Researcher: What is the starting design, and how does it sit? The target is an ArsR family transcriptional regulator from the TACK group, possibly just one domain of it.

Target: MNSELRERVLRELSKDEVLHVREILNRLNVPISALRQVLNEMVEEGLLERFSHGGYTFYRITAEGRSHLAGGASQGASSEAPDDEPSS

Starting nanobody: DVQLVESGGGLVQPGGSLRLSCAASGDTSRIYIMGWYRQAPGKQRELVATIALNGYPLYADSVKGRFTISRDNAKNTVYLQMNSLRPEDTAVYYCNALKYVAIFRWQDYWGQGTLVTVSS

Predicted starting complex, target first:
């Protein structure tokens, strides 16, 4: 619903590729319900990947998510995109 | 393809301190989360602390204020400073690394553990 919030999420996860949900909440300073709704939608759209580790929930920006950022396409953030497995 | 080597365990008196280290070697690219877990005899392995690549730490409630996790990304090493140790902290401590392999595929790697005994 909130296109500004979606862009802010993509920008933060572009900087630090993987963030805990509480870290995202703190950076964006928005109601948790609004953030959860947007994050769920973005996972369903393939822009983010959600995973759990140690009982905590994390989000990672996907290659598709990066392609949605104006001026942020093709950046080599903190690591190479692991979705690419070229053989020879 | 990732090897984790822990060090720093030992015997210490209540109220004492220890610092654990865990160095990752091999193909360490895309290790986004490292951490420490522990297992006491007869108990389930439990999270102690994790730290993300950006340095953001998360702690189990039982260790907040006493333990500090940190990482040196250049050395692929994670540290756990354990202060104000109690007998209930006695456990084998395991280093963990979470590596991104492919979309929706994550791989956990574990060290062999280092024993911490807190006893007078």
């Amino acid at each position: 619903m909130n296109s500004e919030l979606r862009e802010r999420v993509l920008r933060e996860l572009s900087k630090d590729e993987v963030l805990h949900v509480r870290e995202i909440l703190n950076r964006l300073n928005v109601p948790i319900s609004a953030l959860r709704q947007v994050l769920n939608e973005m996972v369903e759209e393939g822009l983010l990947e959600r995973f759990s580790h140690g009982g905590y929930t994390f989000y990672r920006i996907t290659a598709e998510g990066r392609s949605h950022l104006a001026g942020g396409a093709s950046q080599g953030a903190s690591s190479e995109a692991p979705d690419d497995e070229p053989s020879s | 393809d990732v090897q984790l080597v822990e060090s720093g365990g030992g015997l210490v008196q209540p109220g004492g301190s220890l610092r654990l280290s865990c160095a990752a070697s091999g193909d360490t690219s895309r290790i986004y989360i490292m951490g420490w877990y522990r297992q006491a005899p007869g108990k389930q392995r439990e999270l102690v602390a994790t730290i993300a690549l950006n340095g953001y730490p998360l702690y189990a409630d039982s260790v907040k204020g006493r333990f500090t996790i940190s990482r040196d990304n250049a050395k692929n090493t994670v540290y756990l400073q354990m202060n104000s140790l109690r007998p209930e902290d006695t456990a084998v401590y395991y280093c963990n690394a979470l590596k991104y392999v492919a979309i929706f595929r994550w791989q956990d790697y574990w060290g062999q553990g280092t024993l911490v005994t807190v006893s007078s």

Modeller: All structures and binding effects here are computed, not measured. Numbering is sequential along each chain, not an antibody scheme.

The nanobody lies mostly against the target's strands. Its I33, L58 and L98 cover a patch formed by the target's H20, F51, H53, Y56 and F58. CDR1 also reaches target E17 and V18, CDR2 reaches E23 on a helix, and CDR3 hydrogen-bonds to E49, H53 and R60.

Researcher: Is N54S, in CDR2, likely to make the binder stickier?

Modeller: Yes, likely stickier. Serine keeps asparagine's hydrogen bond to target E23 and adds contact with target D16. A shorter donor may fit more easily between these acidic residues. N54S is carried forward.

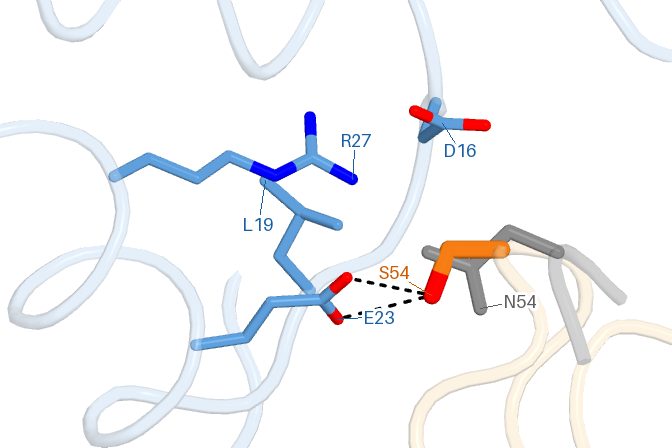
N54S near target D16, L19, E23 and R27, with the old side chain gray, the new one orange and target residues blue. Each close-up shows one of several predicted models, with close polar atoms joined by dashes; a bond that most other predictions lack is treated as absent in the text.

Researcher: A52L, also in CDR2: good idea or bad idea for binding?

Modeller: Good idea; predicted affinity rises. Alanine only grazes target V18, whereas leucine settles against V18, L19 and F58. It probably fills a hydrophobic gap, outweighing binder I33's lost contact with target H53. This becomes the best design so far.

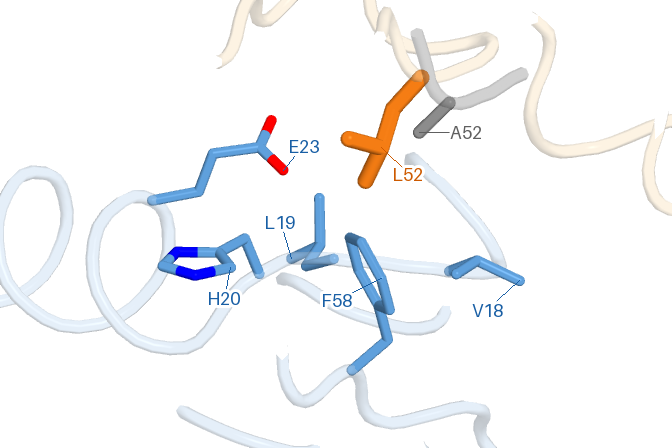
A52L among target V18, L19, H20, E23 and F58.

Researcher: Before I order T28I with Y100H, does the pair hurt binding?

Modeller: No, it's predicted to be essentially neutral. CDR1 position 28 makes no lasting target contact either way. In CDR3, histidine rests on target R60 as tyrosine does, but hydrogen-bonds to target E49 instead of R60, apparently an even trade. Neither change is kept.

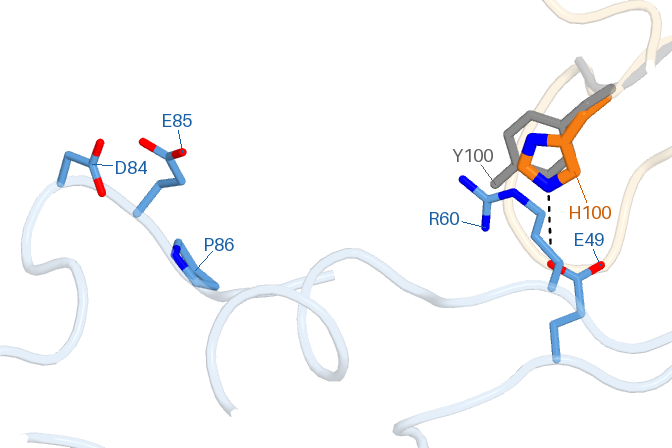
Y100H with target E49, R60, D84, E85 and P86.

Researcher: Is N96R, in CDR3, likely to strengthen the grip?

Modeller: No, it's likely far weaker. Arginine retains the hydrogen bond to target H53 and even presses against it, but binder L98 loses target F51, and binder W106 stops leaning on target E49. The long, charged side chain may crowd a spot sized for asparagine. N96 stays.

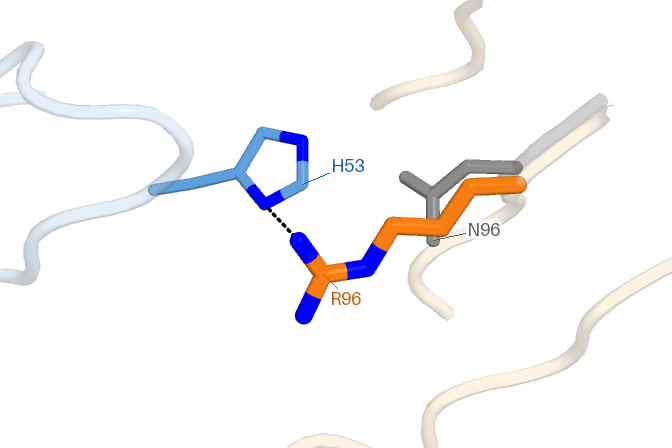
N96R beside target H53.

Researcher: S54D, L58I and Y59F together in CDR2: good idea or bad?

Modeller: Bad idea; predicted binding drops sharply, and no reliable pose emerges. Aspartate would put negative charge near target D16 and E23. Isoleucine would reshape the side chain lying on target H20, Y56 and F58. Binder Y59 bonds to target Y56 through its backbone, which phenylalanine could also do. The first two look more suspect, but the trial doesn't separate them. All are dropped.

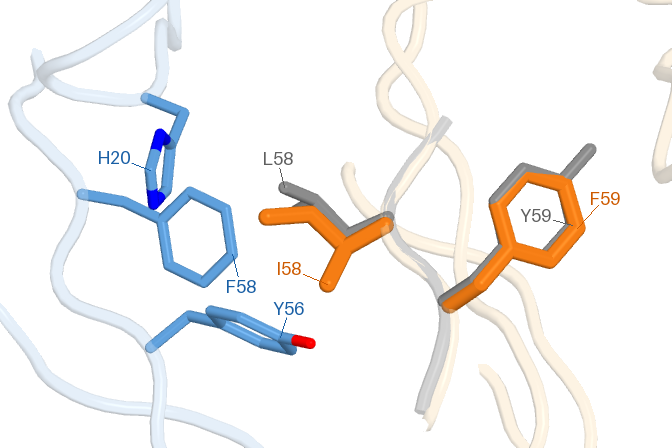
L58I and Y59F near target H20, Y56 and F58, with the variant laid onto the earlier design's pose.

Researcher: If I order Y32L with L58T, does binding suffer?

Modeller: Yes, it's predicted to suffer badly, again without a trustworthy pose. Leucine removes the CDR1 ring that lies on target E17 and V18 and hydrogen-bonds to E17. Threonine offers the target's aromatic patch a smaller, more polar partner. Both trials replacing binder L58 fare poorly, which suggests it matters, though neither isolates it. The pair is discarded.

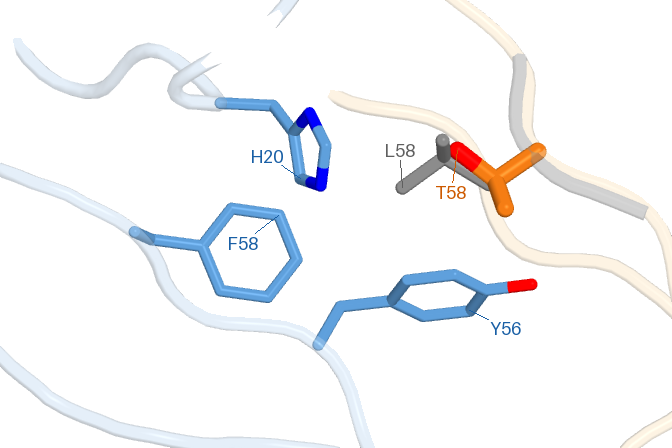
L58T near target H20, Y56 and F58, with the variant laid onto the earlier design's pose.

Researcher: Is F104G, in CDR3, likely to make it stickier?

Modeller: No, likely unchanged. Glycine preserves the backbone hydrogen bond to target E49, while the ring's contact with E49 disappears, as does binder W106's packing there. The ring seems to contribute little. The change isn't adopted.

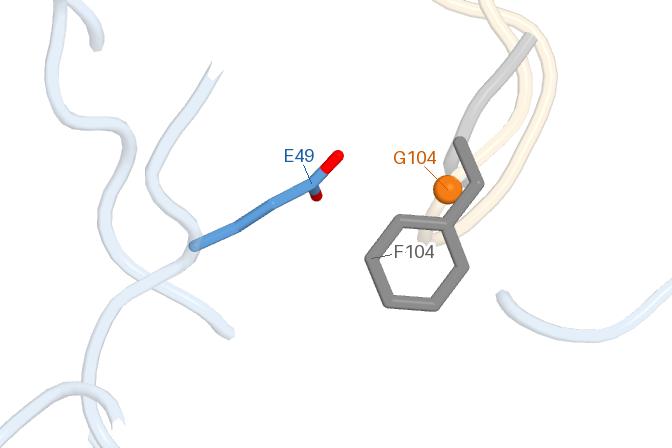
F104G beside target E49.

Researcher: Y100H with R105N, both in CDR3: good or bad for binding?

Modeller: Neither; predicted binding holds steady. Histidine again stays against target R60 and moves the hydrogen bond to E49. Binder R105 has no persistent contact, and asparagine merely brushes target E49. The best design so far stands.

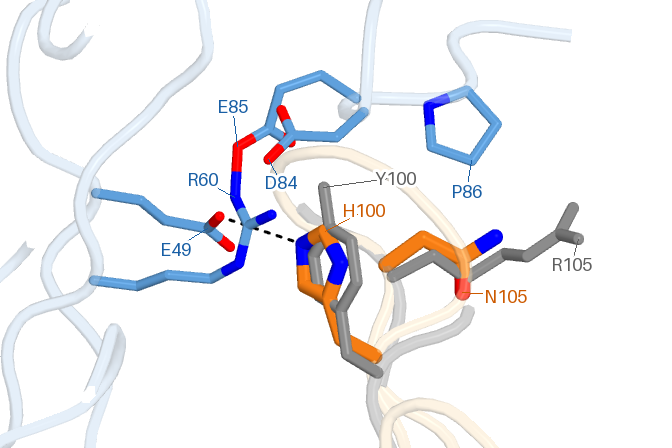
Y100H and R105N with target E49, R60, D84, E85 and P86.

Researcher: And if R105N goes on the order sheet alone, does it hurt?

Modeller: No, it's expected to be about neutral. Trading an unengaged arginine for a faint touch on target E49 seems to matter little, so the preceding trial probably hides no large opposing effects. It isn't kept.

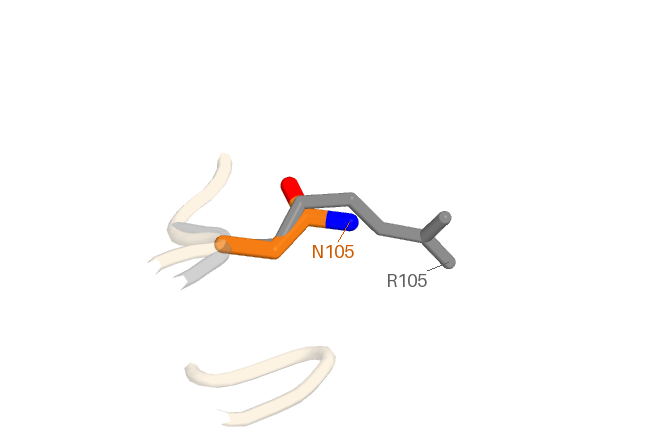
R105N, with no target residue close enough to be drawn.

Researcher: Are I31V, Y100H and F104G together likely to tighten binding?

Modeller: No, it likely stays about the same. CDR1 position 31 has no regular target contact before or after. Histidine repeats its switch from target R60 to E49 as hydrogen-bond partner, and glycine keeps the backbone bond to E49. Both CDR3 positions appear tolerant, but nothing is carried forward.

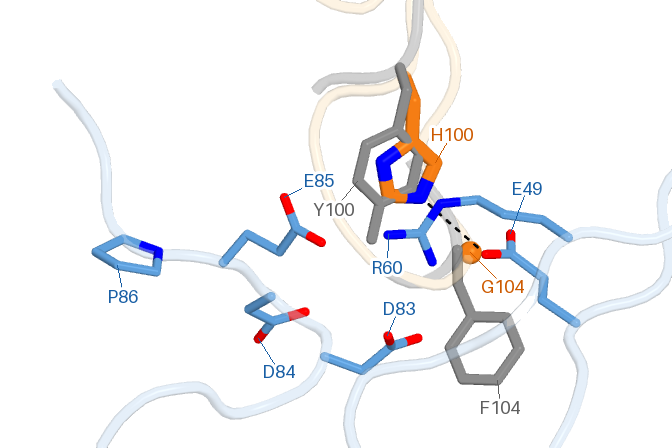
Y100H and F104G with target E49, R60, D83, D84, E85 and P86.

Researcher: Y100H with Q107R: good idea or bad?

Modeller: Neither, really; computed affinity hardly moves. Histidine behaves as before, and CDR3 position 107 doesn't engage the target as glutamine or arginine. The added charge apparently finds no partner, and both changes are left out.

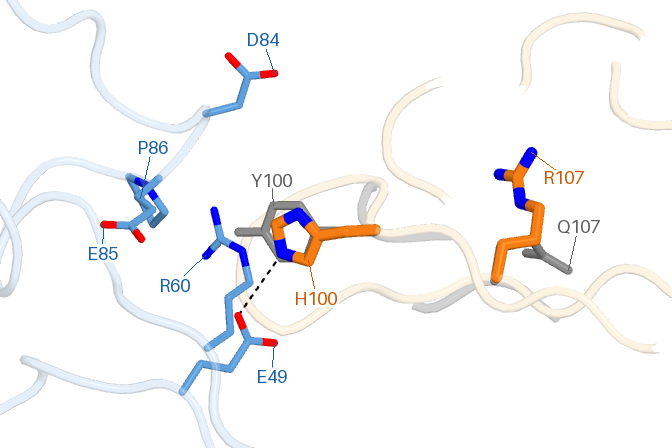
Y100H and Q107R with target E49, R60, D84, E85 and P86.

Researcher: Before I order T50E, Y100L and F104R together, do they hurt binding?

Modeller: No, they're predicted to help. In CDR2, threonine scarcely reaches target Y56, while the longer glutamate hydrogen-bonds to target H53. Binder I33 regains its H53 contact too. Leucine rests on target R60 without tyrosine's hydrogen bond. Arginine lies against target E49, whose charge could suit it, though the backbone bond is gone. The new H53 bond is a plausible source of the gain, but no change is isolated. All three enter the best design so far.

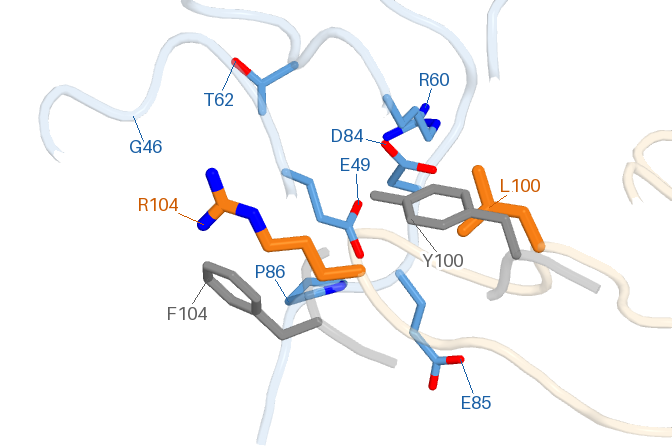
Y100L and F104R with target G46, E49, R60, T62, D84, E85 and P86.

Researcher: Is Y56R, in the binder's CDR2, likely to make it stickier?

Modeller: No, likely less sticky. Tyrosine at this point spans target H20, R22 and E23. Arginine forms a salt bridge with E23 but gives up the other two, and a renewed touch between binder S54 and target D16 doesn't rescue it. Broad ring contact is probably worth more than the charge pair, and target R22 may repel the arginine. Tyrosine stays.

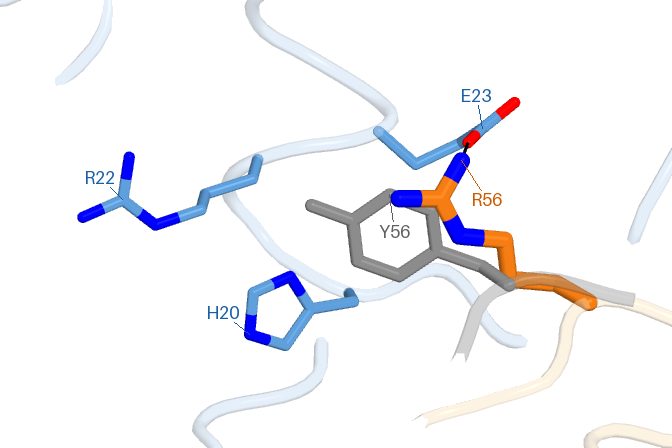
Binder Y56R beside target H20, R22 and E23.

Researcher: Y32F with Y59L: good idea or bad?

Modeller: Good idea; modelled affinity rises. Phenylalanine stays on target E17 and V18 without the hydrogen bond to E17, suggesting that the ring matters more than the hydroxyl. Leucine preserves the backbone bond to target Y56, and binder S54 regains contact with target D16. These contacts don't clearly explain the gain or assign it to either change. Both are carried forward.

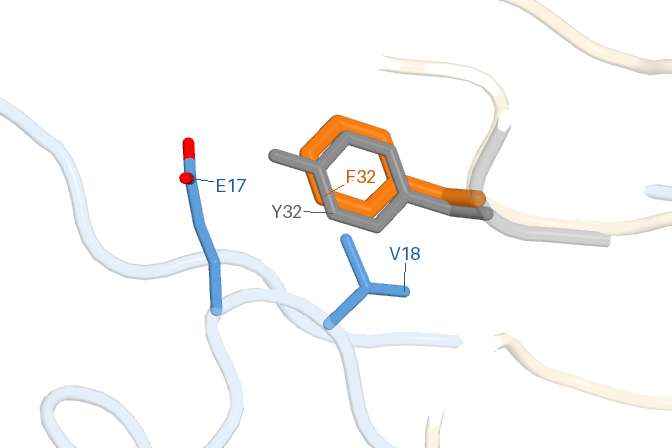
Y32F against target E17 and V18.

Researcher: Would ordering S54A with L100I cost any binding?

Modeller: Yes, a great deal is predicted to be lost, with no dependable pose. Alanine lacks the hydroxyl that bonds to target E23, and isoleucine branches closer to the backbone than the leucine on target R60. Since position 100 accepts tyrosine, histidine and leucine, I suspect the missing donor, but isoleucine could also be responsible. Neither is kept.

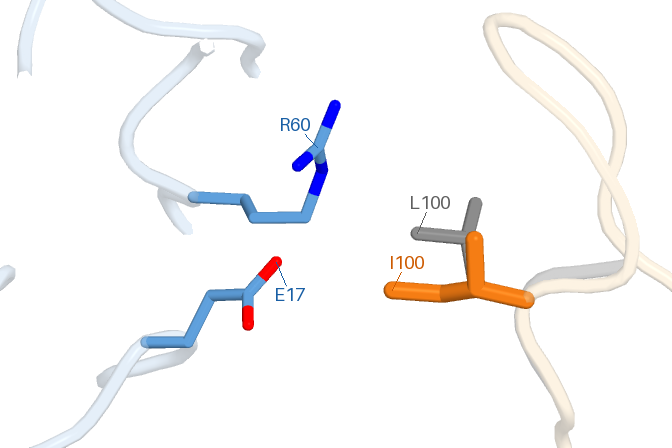
L100I near target E17 and R60, with the variant laid onto the earlier design's pose.

Researcher: Is L52H likely to make the binder stickier?

Modeller: No, likely far less sticky. Histidine stays on target V18 and hydrogen-bonds to its backbone, but loses L19 and F58. Binder W106 picks up V18, while binder I33, S54 and Y56 lose target F51, D16 and H20, respectively. A polar ring in this greasy spot seems to shift the whole interface. Leucine stays.

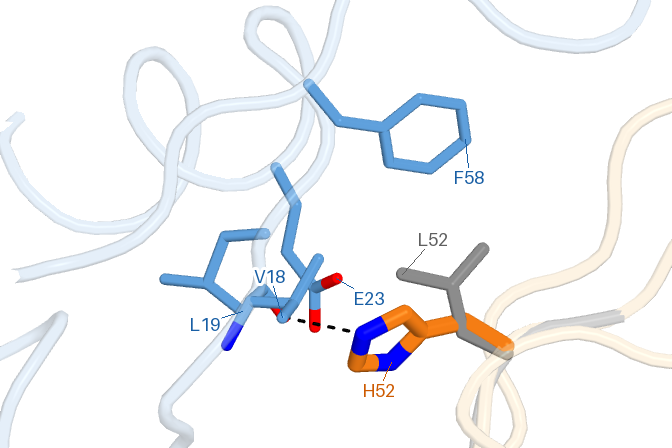
L52H with target V18, L19, E23 and F58, with the old binder laid onto the new pose.

Researcher: Which design comes out best overall?

Modeller: The one carrying Y32F, T50E, A52L, N54S, Y59L, Y100L and F104R. Its predicted binding is far better than the start's, and its interface is modelled with confidence.

Final nanobody: DVQLVESGGGLVQPGGSLRLSCAASGDTSRIFIMGWYRQAPGKQRELVAEILLSGYPLLADSVKGRFTISRDNAKNTVYLQMNSLRPEDTAVYYCNALKLVAIRRWQDYWGQGTLVTVSS

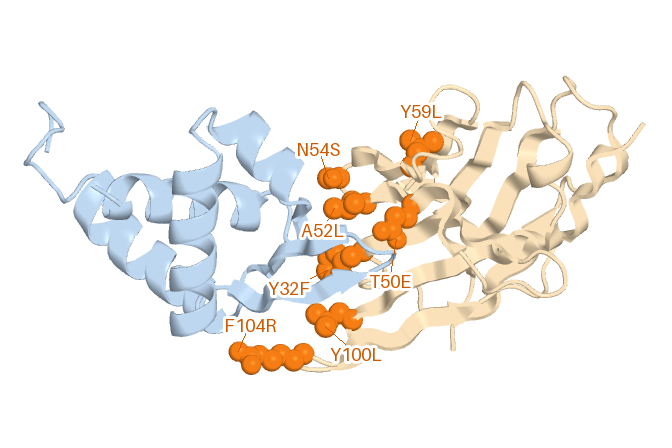
The whole final complex, with the target pale blue, the binder pale orange and side chains that differ from the start as orange spheres.

Researcher: So what does this target want from a binder?

Modeller: The predictions favor hydrophobic coverage of its strands. That means leucine at binder 52 against target V18, L19 and F58, with binder I33, L58 and L98 covering the neighboring aromatic patch. They also favor rings at binder 32, over target E17 and V18, and at binder 56, across target H20, R22 and E23.

Around that core, they favor polar groups of suitable length: a small neutral donor at binder 54 for target E23, and a compact asparagine at 96 for target H53. Binder E50 and D108 also bond to H53, and binder W106 bonds to target E49 while lying on F51 and R60, though none is changed on its own. Binder positions 100 and 104 accept varied side chains, and the changes tried at 28, 31, 105 and 107 matter little.

They argue against histidine at binder 52 and arginine at 56 or 96. With less certainty, since these changes come in groups, they also disfavor aspartate or alanine at 54, replacing L58, leucine at 32 and isoleucine at 100. On this surface, a new hydrogen bond or salt bridge is not expected to pay if it costs the surrounding packing.